The target is a 3'-5' exonuclease from a Paracoccaceae bacterium, or possibly one domain of it. Its binding site spans helices, loops and a little strand, and mixes charged and polar side chains with aromatic rings.

Target sequence: MTLTFNALDIETANQYPESICQIGIAHFYNGSIIDTWSTLVNPKTTFHYQNIRVHGIRPEMVLGEPDFMEIQEELQQRLDGTIIVSHTSFDQGVMNRAADFYGIPRLNATWLDSCKIARKVWHSDRQGESFGLKSLADWLGINFKHHDALEDAITAGKITLLASQHSGMNLDQLK

Starting minibinder, 63 residues: SKDEILEFLINQFKKYVELYNETDSDEIEEIVRKLFYKIFENGNPDFLEILEKVIDIYDKYFF

This is the structural model for those sequences.
Amino acid sequence: MTLTFNALDIETANQYPESICQIGIAHFYNGSIIDTWSTLVNPKTTFHYQNIRVHGIRPEMVLGEPDFMEIQEELQQRLDGTIIVSHTSFDQGVMNRAADFYGIPRLNATWLDSCKIARKVWHSDRQGESFGLKSLADWLGINFKHHDALEDAITAGKITLLASQHSGMNLDQLK
Amino acid sequence: SKDEILEFLINQFKKYVELYNETDSDEIEEIVRKLFYKIFENGNPDFLEILEKVIDIYDKYFF
Repeated sequence: MTLTFNALDIETANQYPESICQIGIAHFYNGSIIDTWSTLVNPKTTFHYQNIRVHGIRPEMVLGEPDFMEIQEELQQRLDGTIIVSHTSFDQGVMNRAADFYGIPRLNATWLDSCKIARKVWHSDRQGESFGLKSLADWLGINFKHHDALEDAITAGKITLLASQHSGMNLDQLK
Repeated sequence: SKDEILEFLINQFKKYVELYNETDSDEIEEIVRKLFYKIFENGNPDFLEILEKVIDIYDKYFF
């Protein structure tokens, strides 16, 4: 039973897909993190108050950071042809729309949602509870710096590992 | 009125957050995200306390 995937989290400056301002990736191989990568991204657009309030990334922090197109080759090398895990479907939607916006091919990857995976495994244990990343992490005893894209990605990956271990299901069965 | 629109949007937001937590629906998730941004399009500094609570709810269920 192989638990190999890339956990991914993104932060956005506003509601539009071209506003990606941080990306975090953790490569899990056979249940262990073997590589991590993260970057701030200059979205070259406005930051909305509610977005800054959530993740704390302000416009001045991304000055001098690469834009989305400058990191596109790195993203393809890490993610294309792989299994990607993110917490909710938001990240897949934004990544696909960002690719469409910039006129590049969408990633050819299999996307898994750690929120759905967690619900599948633990719904009966958590009736009425939130399946948000922090709520699950607190319940499972995972400590992390919430709203840092890399730490959020690692946490989503850990939740997926624990769900697989607890249920005895592999990634195909959890899908 | 502007206040009535904001109150309506916040009530719809809370309703759909609960529905999302019950159904795990990607469609409902998108509705919640759209409502989240629409609330802030209709908010202003005079409503900051309420807007902060909306952020806290959004954060609890989606991050």

All structures and binding changes here come from a computational assessment of predicted interfaces, and none is measured.

At the start, binder helix 1 and the following loop meet target Lys116 and Arg119. Helix 2 runs from target Ser89 to Gln50, while helix 3 and the tail reach target Arg53, Ser130 and His147. Each mutant is built on and compared with the reference, the best design so far. Mutations and unlabelled residues belong to the binder.

Introducing Glu29Lys + Tyr37Leu greatly decreases predicted affinity. In the reference, Glu29 hydrogen-bonds to target Thr88 and Ser89, while Tyr37 lies against target Asn14, Gln15, Gln50 and Asn51, hydrogen-bonding to the last. The mutant cannot be placed reliably, perhaps because neither new side chain can reproduce those bonds.

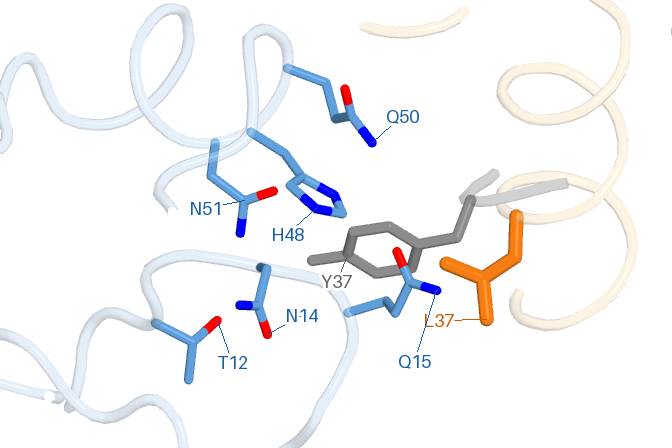
Tyr37Leu near target Asn14, Gln15, Gln50 and Asn51, with the old side chain gray, the new one orange and target residues blue. Each close-up shows one of several predicted models, with close polar atoms joined by dashes; the text counts only contacts that most of the models share.

With Asp26Asn + Phe40Ser included, the binder is expected to fall far short of the reference. Asp26 normally forms a salt bridge with target Lys116, and Phe40 covers target Tyr49 and Gln50. No dependable pose emerges, and losing either the charge or the ring could be responsible.

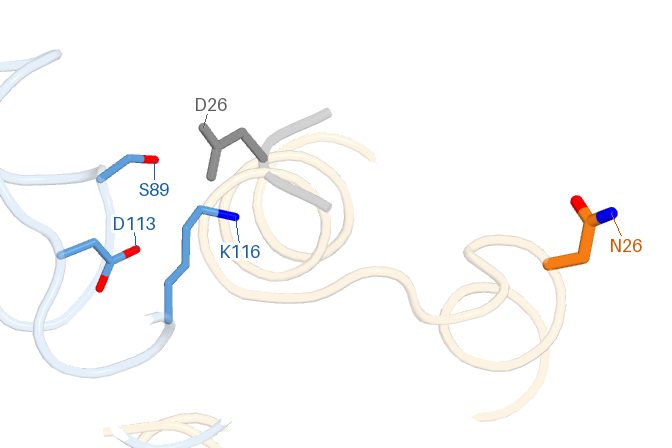
Asp26Asn overlaid on the reference pose, beside target Ser89, Asp113 and Lys116.

Following Tyr20Phe + Tyr61Gly, modelled binding is much weaker. Tyr20 only grazes the target, whereas Tyr61 rests on target Ser130. Glycine removes that side chain and may loosen helix 3, though the mutant's placement is too uncertain to tell.

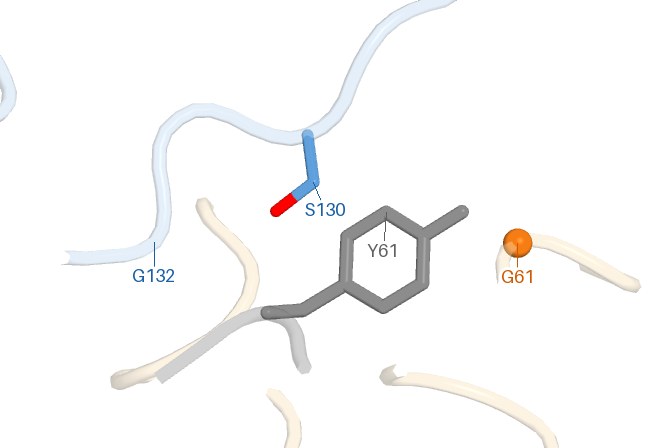
Tyr61Gly overlaid on the reference pose, near target Ser130 and Gly132.

The predicted interaction with the Ile55Val + Lys60Leu mutant is essentially unaffected, and the reference stays. The shorter valine keeps contact with target Arg53 but loses Gln50. Leu60, like lysine, touches target Ser130 and hydrogen-bonds to it through the backbone, suggesting that the charge here is dispensable.

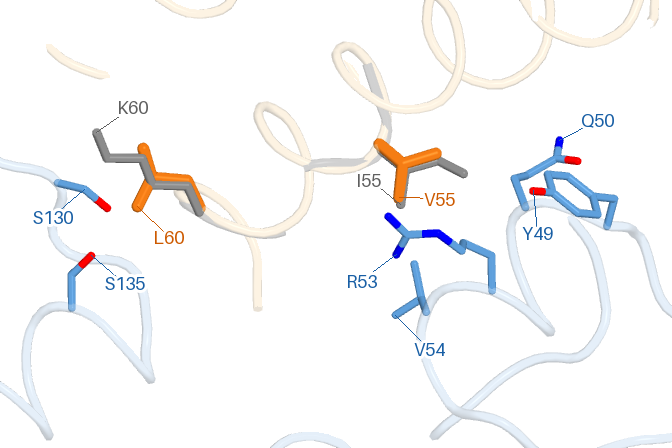
Ile55Val + Lys60Leu with target Gln50, Arg53 and Ser130.

Introducing Glu52Ile + Phe63Met sharply lowers computed affinity. Isoleucine cannot supply the salt bridge from Glu52 to target Arg53, or its hydrogen bond to target Tyr49. Methionine lacks the ring that Phe63 sets against target Val54 and His147. Either loss may explain why no clear pose is found.

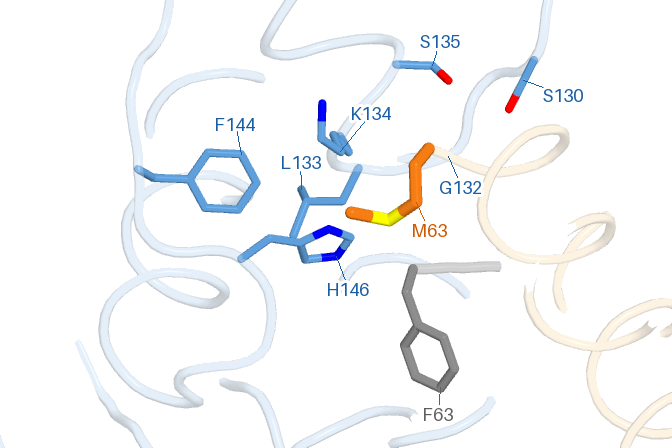
Phe63Met overlaid on the reference pose, near target Leu133, Lys134 and His146.

With Glu29Met + Glu30Tyr included, the binder is predicted to outbind the reference. Met29 trades hydrogen bonds to target Thr88 and Ser89 for packing against target Thr88 and Phe90. Position 30, previously without a lasting contact, now meets the same ring. Covering this hydrophobic surface plausibly outweighs two further losses, the Arg33 hydrogen bond to target Thr88 and the Asp56 salt bridge to target Arg53. Both mutations enter the reference.

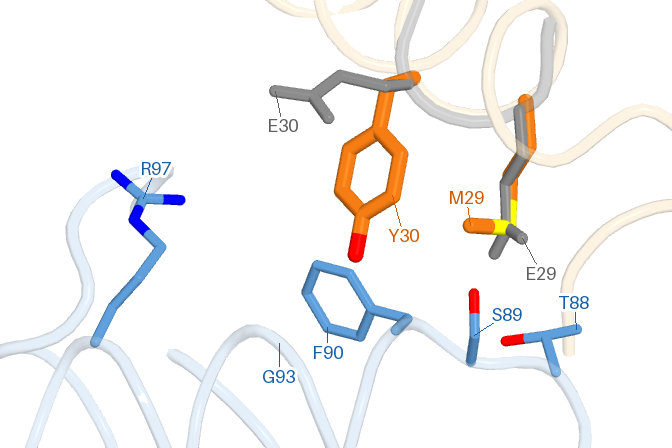
Glu29Met + Glu30Tyr with target Thr88, Ser89 and Phe90.

Following Met29Ala + Phe36Asn, predicted binding is far weaker, with no trustworthy pose. Alanine is probably too short to cover target Thr88 and Phe90, and asparagine removes the aromatic face that Phe36 offers target Gln50.

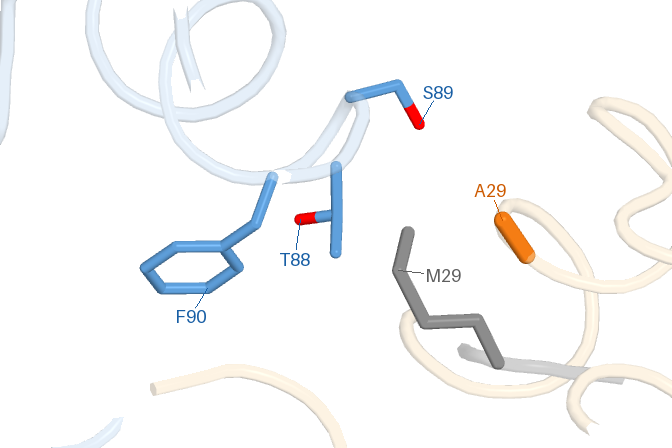
Met29Ala with target Thr88, Ser89 and Phe90.

The modelled interaction with the Asp26Glu + Tyr37Met mutant suffers badly. Glu26 keeps its charge yet loses the salt bridge to target Lys116 and the hydrogen bond to target Ser89, so length seems to matter. Met37 retains target Gln15 and Gln50 but gives up Asn14 and Asn51. Nearby, Asp24 also loses its bonds to target Lys116.

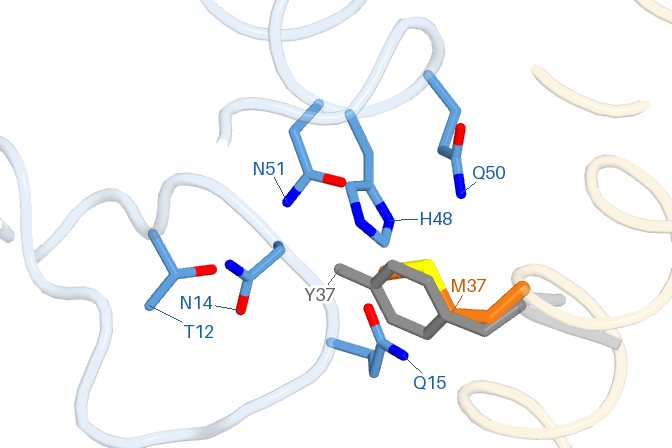
Tyr37Met with target Asn14, Gln15, Gln50 and Asn51.

Introducing Arg33Glu + Phe40Leu greatly reduces predicted affinity. Position 33 leaves target Phe90 for a salt bridge with target Arg97, Tyr30 also loses that ring, and Leu40 reaches target Gln50 but no longer Tyr49. The new charge pair apparently cannot repay the lost packing.

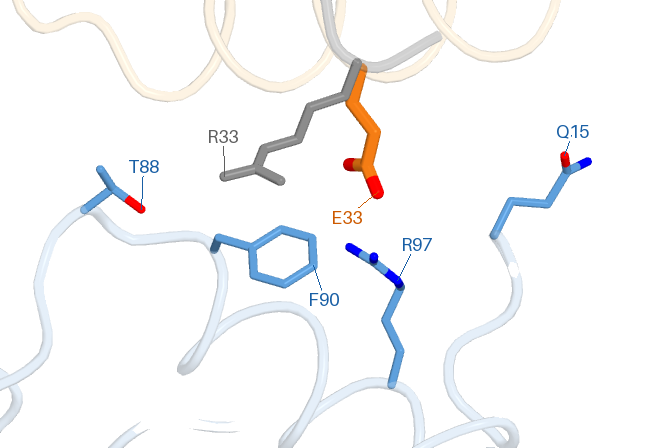
Arg33Glu with target Phe90 and Arg97.

With Phe40Glu + Lys60Pro included, the binder is expected to trail the reference by a wide margin. Its pose is unresolved, but glutamate puts a charge where a ring met target Tyr49 and Gln50, and proline may distort the helical backbone that bonds to target Ser130.

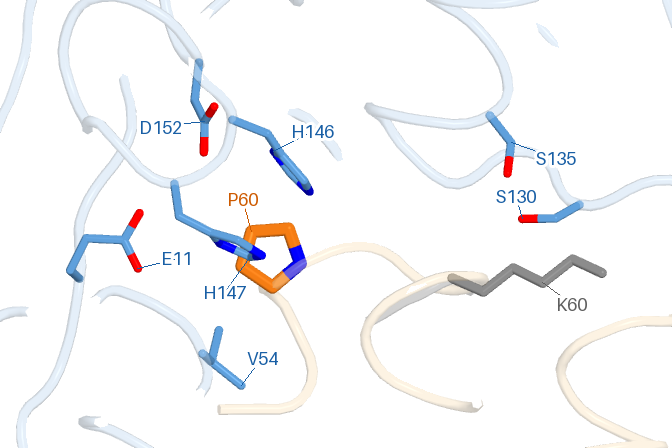
Lys60Pro overlaid on the reference pose, near target Ser130, Ser135 and His147.

Following Asp24Gly + Leu48Lys, the binder is predicted to bind more strongly, and this mutant becomes the reference. Gly24 gives up salt bridges to target Lys116 and Arg119, and Lys48 loses a glancing contact with target Tyr49, so the direct contacts do not explain the gain. Glycine may relax the loop, or lysine may suit an exposed position. Elsewhere, Asp56 regains its bridge to target Arg53, and Glu52 replaces Phe40 in packing against target Tyr49.

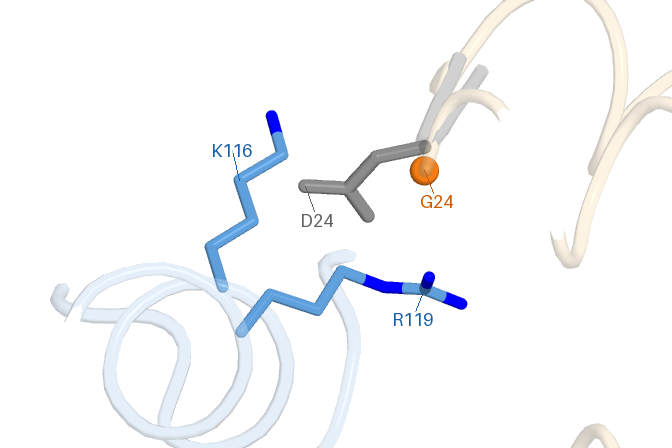
Asp24Gly with target Lys116 and Arg119.

The computed interaction with the Tyr20Asp + Phe62His mutant suffers severely, and no convincing pose remains. Both original rings only brush the target, near its Thr88, so lost contacts explain little. They may instead support the binder's own fold.

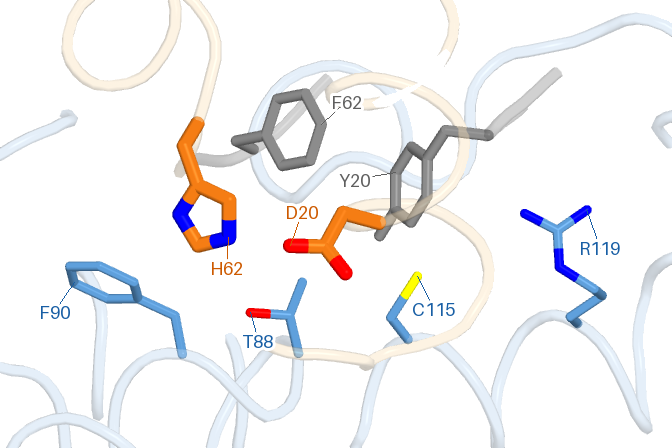
Tyr20Asp + Phe62His with target Thr88, Phe90, Cys115 and Arg119.

Introducing Phe40Ala + Tyr61Ser steeply decreases predicted affinity. Without the rings that lay against target Gln50 and Ser130, the binder shifts, and both small replacements merely skim the surface. Tyr37 loses its packing with target Gln50 and Asn51, and new contacts elsewhere apparently fail to compensate.

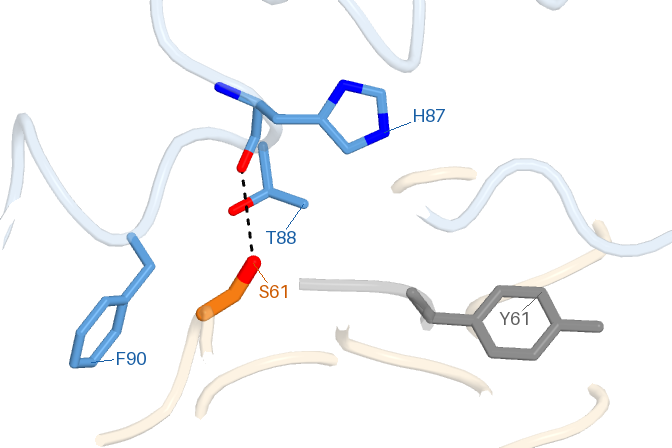
Tyr61Ser near target His87, Thr88 and Phe90, with the old binder overlaid on the new pose.

With Leu19Lys + Phe40Ala included, the binder is predicted to underperform the reference. Position 19 makes no lasting target contact in either form. Ala40 still meets target Gln50, presumably with less surface than phenylalanine. The loss is milder than in the preceding mutant, hinting that Tyr61Ser added harm there.

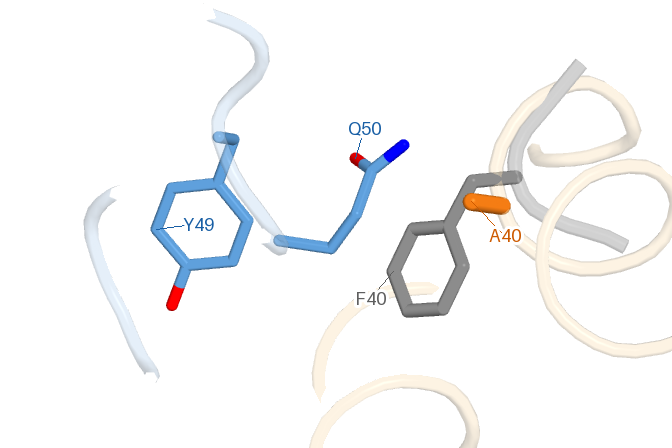
Phe40Ala with target Tyr49 and Gln50.

Following Tyr20Phe + Phe40Ala, modelled binding is weaker. Phe20 gains a backbone hydrogen bond to target Arg119, and Ala40 again touches target Gln50. The shared Phe40Ala is the likeliest cause of these two similar losses, although it is not tested alone.

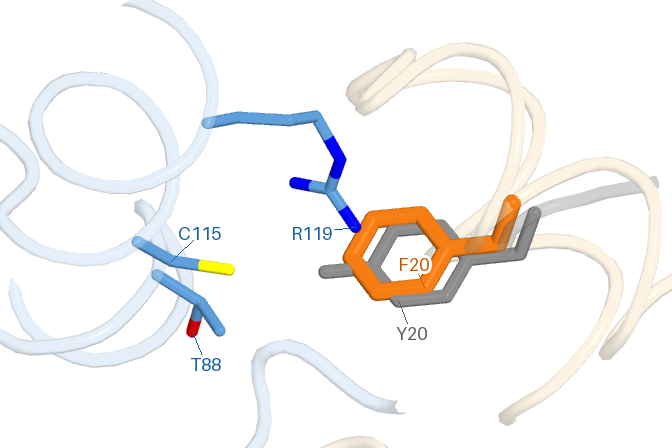
Tyr20Phe with target Thr88, Cys115 and Arg119.

The predicted interaction with the Pro45Glu + Lys60Phe mutant suffers greatly, leaving its placement uncertain. Pro45 has no steady partner on the target but may shape the loop before helix 3. Position 60 earlier accepted leucine beside target Ser130, so the bulkier ring or the altered loop is a likelier cause than the lost charge.

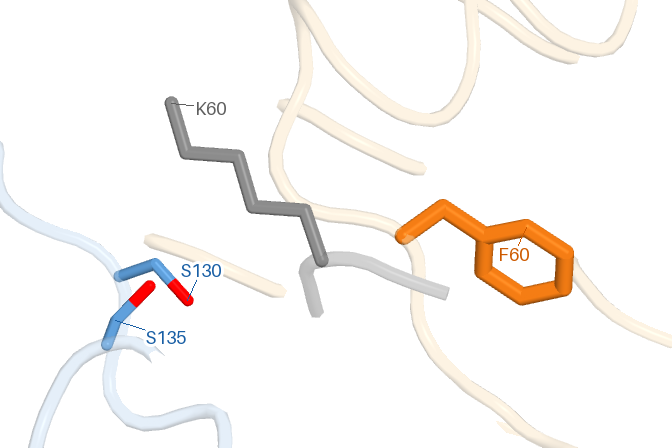
Lys60Phe overlaid on the reference pose, near target Ser130 and Ser135.

Introducing Tyr37Asn + Phe40Tyr decreases computed affinity. Tyr40 preserves the contact with target Gln50, but Asn37 keeps only target Gln15, losing Asn14, Gln50 and Asn51. That loss probably outweighs a new hydrogen bond from Tyr30 to the backbone of target Ser89.

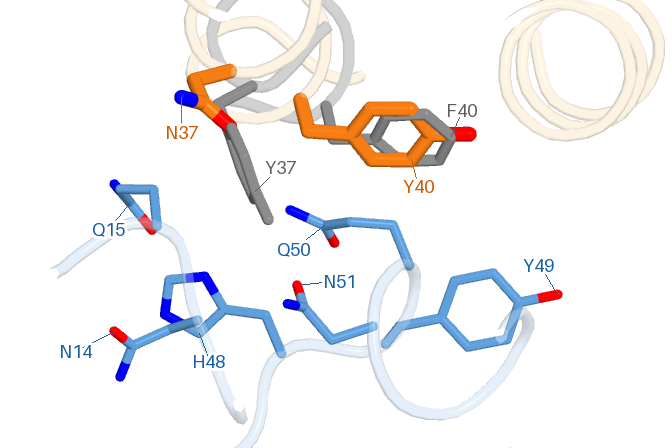
Tyr37Asn + Phe40Tyr with target Asn14, Gln15, Gln50 and Asn51.

The best design overall carries Asp24Gly + Glu29Met + Glu30Tyr + Leu48Lys and is predicted to bind far better than the start.

Final sequence: SKDEILEFLINQFKKYVELYNETGSDEIMYIVRKLFYKIFENGNPDFKEILEKVIDIYDKYFF

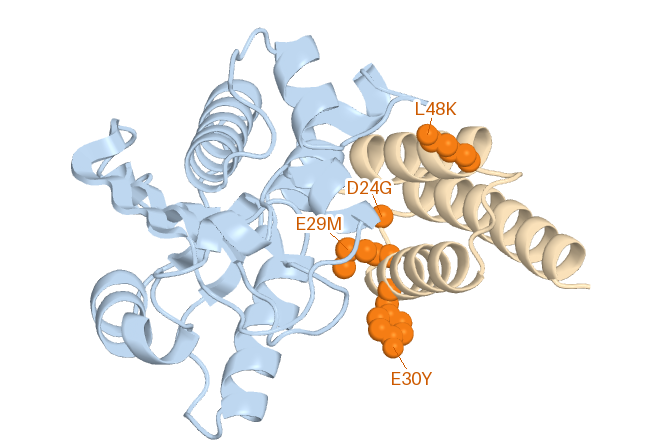
The final complex, with the target pale blue, the binder pale orange and side chains that differ from the start as orange spheres.

Because the mutations come in pairs, preferences at single positions are inferences. On helix 2, the predictions favor hydrophobic cover for target Thr88 and Phe90, supplied by Met29, with Arg33 also against the ring. Tyr30 arrives with Met29 but holds no steady contact in the final complex. They also favor a short acid at 26 for target Lys116, aromatic rings at 36 and 40 against target Gln50, and tyrosine at 37 to reach target Asn14 and Asn51.

Elsewhere, the favored interface sets acidic Glu52 and Asp56 against target Arg53, with hydrophobic Ile55 alongside. Tyr61 rests on target Ser130, Phe63 on target Val54 and His147, and Asn21 hydrogen-bonds to target Arg119 and Glu129. Charge appears unnecessary at 24 and 60, and glycine at 24 together with lysine at 48 is favored. The predictions argue against shrinking the interface aromatics, trading packing for a salt bridge at 33, putting proline into helix 3, or placing polar residues at 20 and 62 together, however lightly those positions touch the target.